Target, guanine phosphoribosyltransferase from Spironucleus salmonicida: MSTCKVTNRPISEITAGIRAQYNLKSNAHLLLTIEEVQFIVEKLARNIENHYKDIVTESNPLYIVGLLTGAYHIVSDITRRLSIPVRVSFIKVSSYQGTEQQDAKITGVTDEIRSAENVLIVDELWDTGNSVLAVQKLLKGGEICVAFAKDMGAVGTVKFLGNASLPDIWLLGYGLDCNGYGRNWPCVVYLNDQELAAVAQFRRELAIE

Starting minibinder, 79 residues: SRFRRFVEGLSPEARAILAKVKVEQIQAILSRLEVLTEMLAEAVAKGDDPEKEERLREIIRELIRSLEETIRQLEETTS

The two are predicted to dock like this:
């Protein structure tokens, strides 16, 4: 496994891609390197394993339910570090805009997941927590794992919480994206309000519809 | 300072935007320092990779200097 390419990938290459696509005049900012992200995820995996190792069995495994699309990094990274019995699935949570009475739409929940005794709901970022909480309510249970939270809003609710002190700004990488861009990056970067305004203006100019 | 002179030339609206940017930068540095200090503590406890320890200490020192400068700029922006 070559971790040197990913670990040593210069942030300037990642941010240059953002600047080129969105015609930005300022640098995007490194928040967490891949090594720093992997440290967070390794600790999460250890905590998950330690919690479930005396609970789960081959006939009653841990059901890991990732939220599409952003959780694919964290689910893959965590599960490759677990030695306990696991089953992996992904579901989609979406909300519709319109009237004030919109509810989250959740699709992909199987009968196996609904009947599971040990469910872990996984997402990469807790901003408001609405998506993971909606899933927890639908399943009437399950613990929550997130890699990152903006401020301390997740403390006390999320059992497996990585870094709880990320700033309340737009983040890219490790599943977090801007119009699909940046989702696959192995690190986390951020854009300030000036850069976000430029991205929003560029996006409007490309949207013909 | 040169930064102070720059700020003194800004409108109140421009200063408010700059202050918000400085706050965001401070928060990002603090978040990263939290992760790095945990990484350093774990590396010290293992004791098997002094090159990693030195690299982490250097990064942390650089971030602390950046934090101090950014706080100074925020103070100048809001005073």
């Amino acid at each position: 496994m070559s971790t040197c390419k990913v670990t040593n990938r210069p942030i300037s290459e990642i941010t240059a891609g953002i600047r080129a696509q969105y015609n930005l005049k300022s640098n995007a900012h490194l928040l967490l390197t891949i090594e720093e992200v992997q440290f967070i995820v390794e600790k999460l995996a250890r905590n998950i394993e330690n919690h479930y190792k005396d609970i789960v069995t081959e006939s009653n495994p841990l059901y890991i339910v990732g939220l599409l699309t952003g959780a694919y990094h964290i689910v893959s990274d965590i599960t490759r570090r677990l030695s306990i019995p696991v089953r992996v699935s992904f579901i989609k949570v979406s909300s519709y805009q319109g009237t004030e009475q919109q509810d989250a739409k959740i699709t992909g929940v199987t009968d196996e997941i609904r009947s599971a005794e040990n469910v872990l709901i996984v997402d990469e970022l807790w901003d408001t927590g609405n998506s993971v909480l909606a899933v927890q309510k639908l399943l009437k249970g399950g613990e929550i794992c997130v890699a990152f939270a903006k401020d301390m809003g997740a403390v006390g609710t999320v059992k497996f919480l990585g870094n709880a002190s990320l700033p309340d700004i737009w983040l890219l990488g490790y599943g977090l994206d801007c119009n699909g861009y940046g989702r696959n990056w192995p690190c986390v970067v951020y854009l300030n309000d000036q850069e976000l305004a430029a991205v929003a203006q560029f996006r409007r100019e490309l949207a013909i519809e | 300072s040169r930064f102070r002179r720059f700020v003194e030339g800004l409108s109140p609206e421009a200063r408010a935007i700059l202050a918000k940017v400085k706050v965001e930068q401070i928060q990002a540095i603090l978040s990263r320092l939290e992760v790095l200090t945990e990484m350093l503590a774990e590396a010290v406890a293992k004791g098997d990779d002094p090159e990693k320890e030195e690299r982490l200490r250097e990064i942390i020192r650089e971030l602390i200097r950046s934090l101090e400068e950014t706080i100074r700029q925020l103070e100048e922006t809001t005073s």

The site took in a target helix bearing E35, E36, F39, I40 and K43, strand residues L30 to L32 and Y190, the loop from N163 to I169, and a helical stretch from E195 to L206. The binder met it mainly with helix 2. All structures and effects here were computed, with no binding measurements behind them.

The first candidate carried S31A, in helix 2, and predicted binding was stronger. Serine had made a backbone hydrogen bond to target N163, whereas alanine only grazed target L31, N163, S165 and L166. A methyl group may suit this partly greasy spot better than a hydroxyl. This became the best design so far.

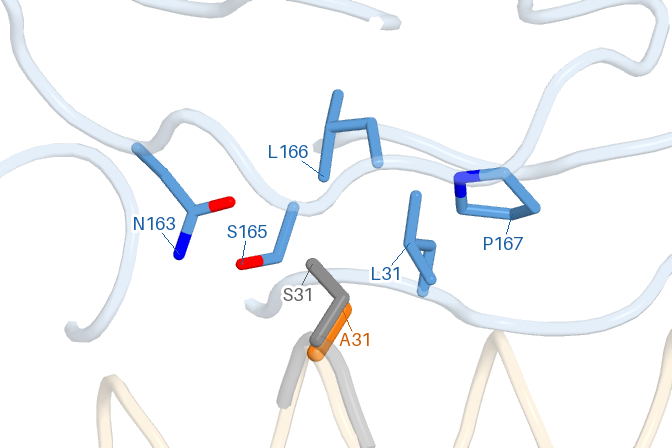
S31A beside target L31, N163, S165 and L166, with the old side chain gray, the new one orange and target residues blue. Here and below, any dashes link polar atoms that lie close in one sampled model; the description keeps to bonds found in a majority of the models.

L36Y with M39F was predicted to be very damaging. Binder L36 had rested against target E36, and M39 against target E35, E36 and F39. Two rigid rings may have crowded that helix, but no reliable placement emerged to show it. Both were dropped.

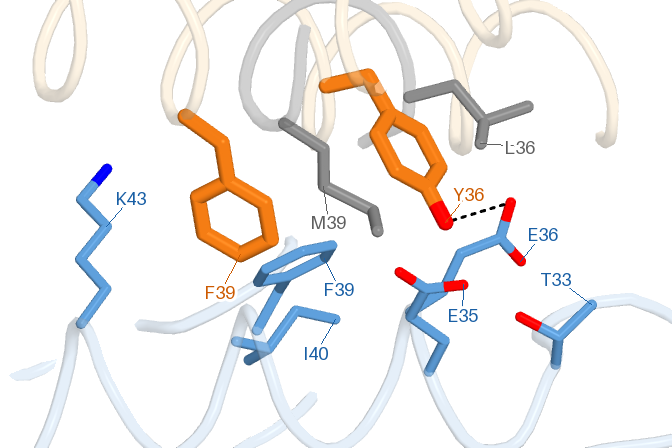
L36Y and M39F near target E35, E36 and F39.

R15K, E24N and E42Q together outperformed the best design so far in silico and were kept. Position 15 had no lasting contact either way. N24 still lay against target I169 and Q42 against target F39, although the salt bridge from 42 to target R46 was gone. The binder shifted, losing the salt bridge from K20 to target D193 but bringing A14 onto target F202, V21 onto E195 and A28 onto P167. In the starting design E24 had sat near the like-charged D193, so neutralizing it may have helped, though its effect was not isolated.

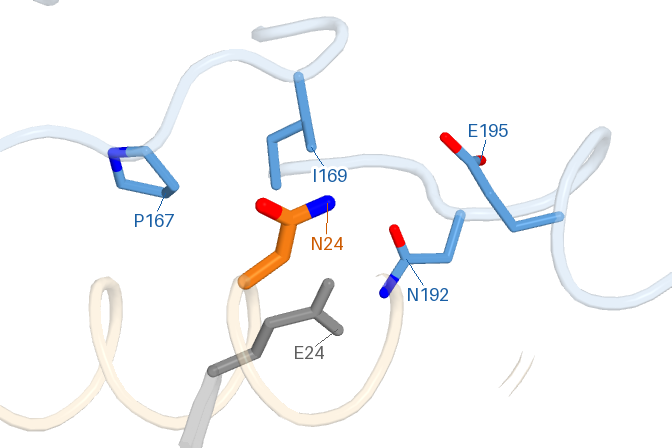
E24N with target P167, I169, N192 and E195.

I17F plus Q42N was predicted to be tolerated, without a gain, and was not adopted. Isoleucine had nestled among target E195, A198, V199 and F202, while phenylalanine lay against Q194 instead. N42 still reached target F39. Binder A28 lost target P167, and A31 lost a backbone hydrogen bond to N163 that had by then reappeared. These losses do not explain the unchanged outcome.

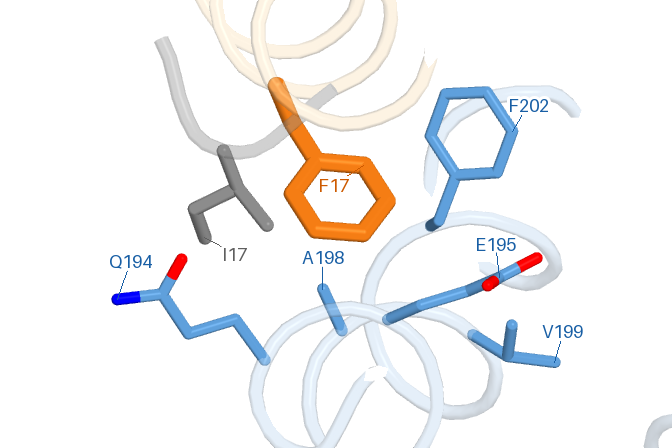
I17F with target Q194, E195, A198, V199 and F202.

With A28I, R32Y and E34A, predicted binding was far weaker. Binder A28 had fitted against target P167 and Y190, R32 had touched target L31 and formed a salt bridge with E36, and E34 had hydrogen-bonded to target S165. The candidate could not be placed with confidence and was discarded. Losing those polar partners while adding bulk at 28 was a plausible cause.

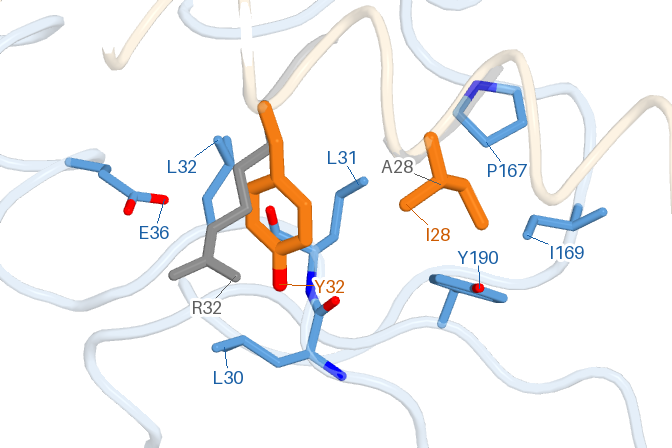
A28I and R32Y, overlaid on the earlier design's pose, near target L31, E36, P167 and Y190.

E13W with R55P made the modelled interaction much weaker, and neither was retained. Binder E13 had leaned on target F202, whereas tryptophan met Q201. R55, in helix 3, gave up its salt bridge to target E35. Proline also lacks the backbone NH that a helix relies on, so the fold may have suffered.

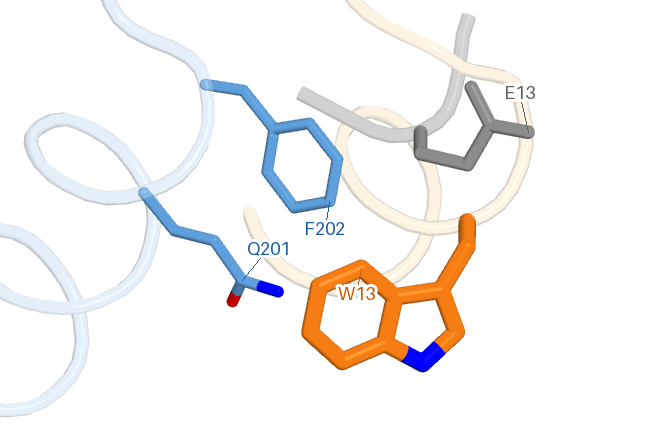
E13W beside target Q201 and F202.

Next came S11I, V21L and A28H, which underperformed badly in silico and were set aside. The binder sat in a different pose. Loop position 11 no longer brushed target F202 and L206, and position 21 left target E195. H28 kept P167, traded Y190 for target L31 and hydrogen-bonded to the backbone of S165. Those additions apparently could not compensate for the rest.

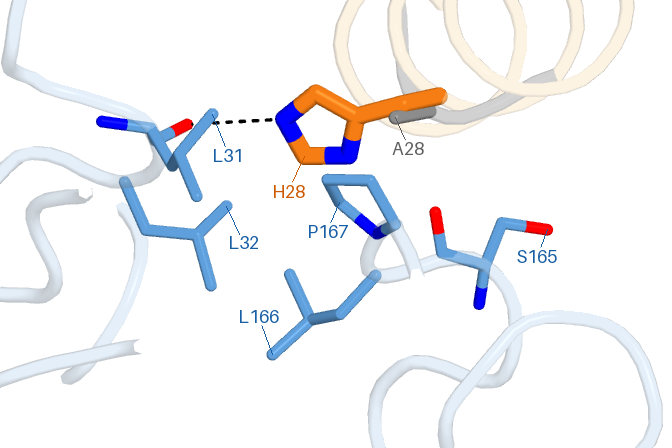
A28H with target L31, S165 and P167, the old binder overlaid on the new pose.

A14V, I17V and R32K were predicted to weaken binding sharply and went no further. Binder A14 and I17 had shared target F202, with I17 also covering E195, A198 and V199, while R32 paired with target E36. No dependable pose remained. Valine favors helices less than alanine and reaches less far than isoleucine, so even these modest changes may have spoiled the fit.

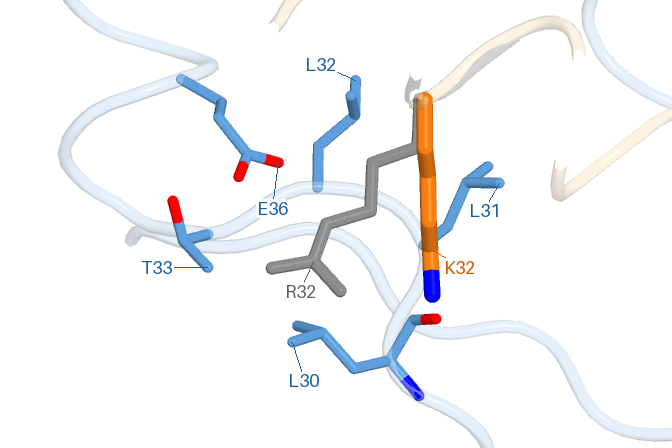
R32K, overlaid on the earlier design's pose, near target L31 and E36.

For Q27R with V35N, the modelled interaction became much weaker, and the pair was dropped. Position 27 moved from target P167 to M152. Binder V35 had sat against target L32, E36 and I40, but asparagine touched F39 instead, and a polar amide probably suited the leucine and isoleucine poorly. As the binder shifted, R32 gained target L32 and a hydrogen bond to the L31 backbone, while A14, V21 and N24 lost their partners.

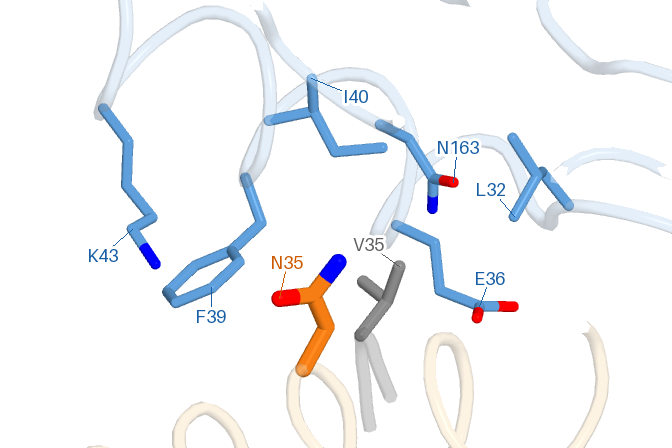
V35N among target L32, E36, F39 and I40.

G9K and T37I were predicted to be advantageous, giving a new best design so far. Position 9, in helix 1, only skimmed target L206 before and after, and position 37 had no persistent target contact, so the interface did not explain the gain. Lysine and isoleucine favor helices more than glycine and threonine do, which may have steadied the binder.

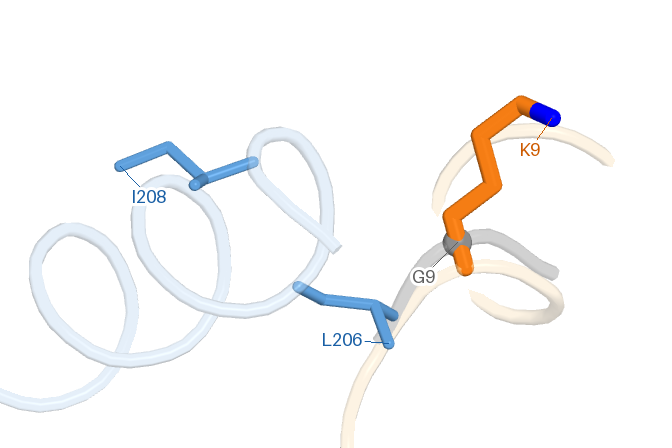
G9K near target L206 and I208.

The combination of F6Y, L36S and M39F left predicted binding far weaker and was not kept. Binder F6, in helix 1, had lain against target R203, L36 against target E36, and M39 against target E36 and F39. No trustworthy pose was found. M39F had now featured in two heavy losses, but always alongside a change at binder position 36, so either site could have been responsible.

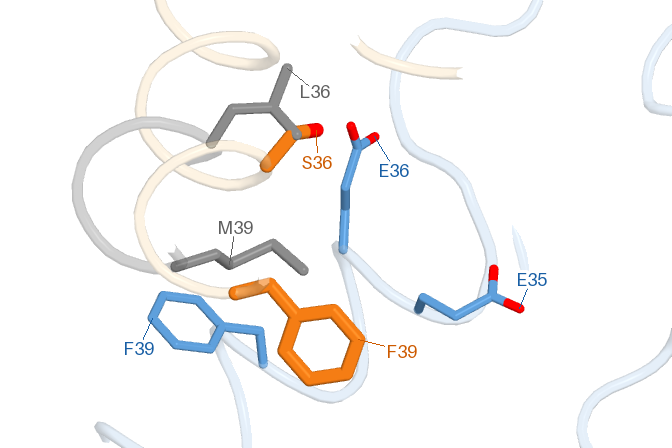
L36S and M39F near target E35, E36 and F39.

K9I, L10R and A31Y left predicted binding about level, so the best design so far stood. Positions 9 and 10 lost touch with target L206 and R203 respectively. Y31 kept a hydrogen bond to N163 and its contact with L166, and spread across target L31, L32 and A164. Meanwhile the binder shifted, taking A14 off target F202, I17 off A198 and V21 off E195. Gains in one patch may have offset losses in the other.

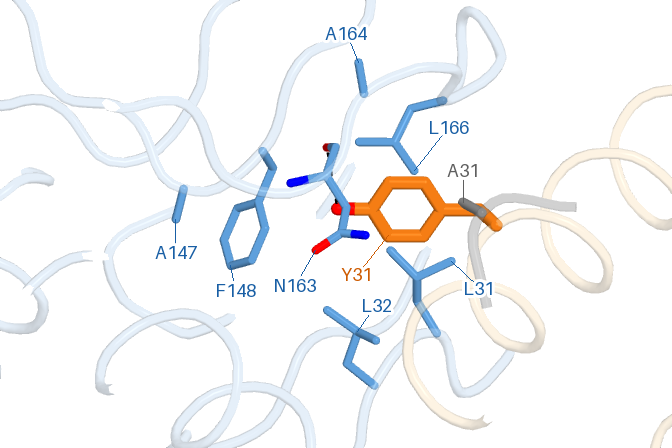
A31Y among target L31, L32, N163, A164 and L166.

I17A, A31F and M39K proved severely damaging in the prediction and were discarded, with no convincing placement. Alanine removed most of the side chain that had covered target V199 and F202, and lysine put a charge where methionine had met target F39. Binder A31 had sat by target N163, S165 and L166. Since tyrosine had been accommodated there, ring size alone seemed an unlikely explanation.

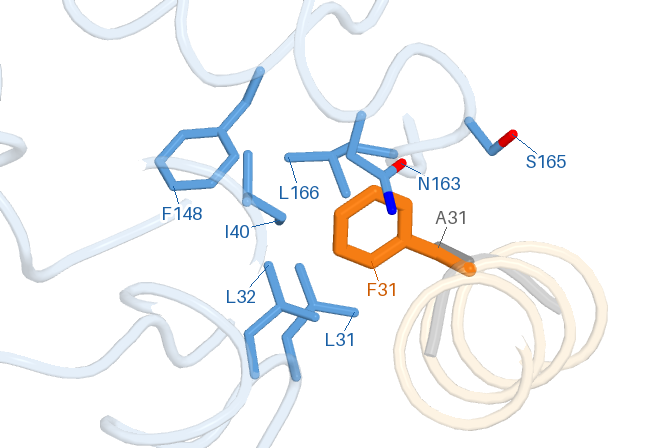
A31F, overlaid on the earlier design's pose, near target N163, S165 and L166.

L10Y together with N24L underperformed by a wide margin in silico and was left behind. Leucine 24 touched target I169 just as asparagine had, while tyrosine in the binder's loop lost leucine's hold on target R203. That loss was not a full explanation, since the L10R candidate had shared it and stayed level.

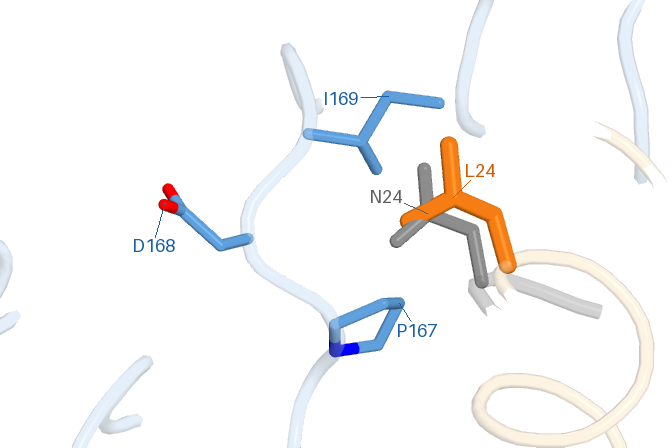
N24L beside target P167, D168 and I169.

I17W, R32K and L36V were predicted to weaken binding greatly and were not carried forward. Binder K32 preserved the salt bridge to target E36 and added a hydrogen bond to the L31 backbone, and V36 still touched E36. Tryptophan, however, left the patch around target V199 and F202 and merely brushed D193, while A14 and V21 lost their contacts in a shifted pose. Disruption of that patch seemed the likeliest cause.

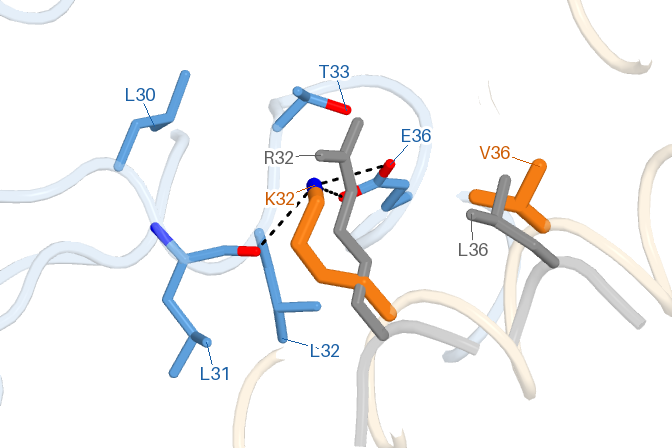
R32K and L36V near target L31 and E36.

The best design overall combined G9K, R15K, E24N, S31A, T37I and E42Q. Its predicted binding was far stronger than the starting design's, with a confidently modelled interface.

Final sequence: SRFRRFVEKLSPEAKAILAKVKVNQIQAILARLEVLIEMLAQAVAKGDDPEKEERLREIIRELIRSLEETIRQLEETTS

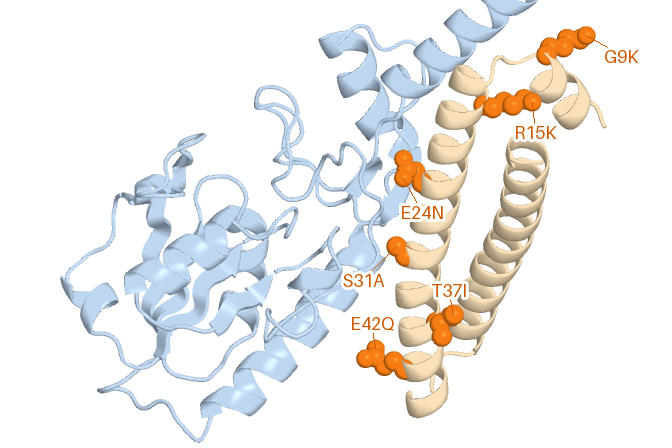
The final complex, with the target pale blue, the binder pale orange and side chains that differ from the start as orange spheres.

The predictions favor a long binder helix joining several target patches. Around target V199 and F202, they favor a medium-sized hydrophobic I17, flanked by E13, a small A14 and V21, with F6 and L10 on target R203. Along the target loop and Y190, they favor neutral N24 and Q27, alanine at 28 and 31, and E34 to hydrogen-bond with S165. Against the target helix bearing E36 and F39, they favor a positive R32, aliphatic V35, L36 and M39, an acidic E38 for target K43, and a neutral amide at 42.

They disfavor proline in helix 3, added bulk at 28, polar groups at 35, and replacing L36 or M39. Those cautions come from grouped substitutions, so each is tentative. Larger rings at 17 or 31 brought no predicted advantage, and extra local contacts did not pay off when the binder slipped from the F202 patch.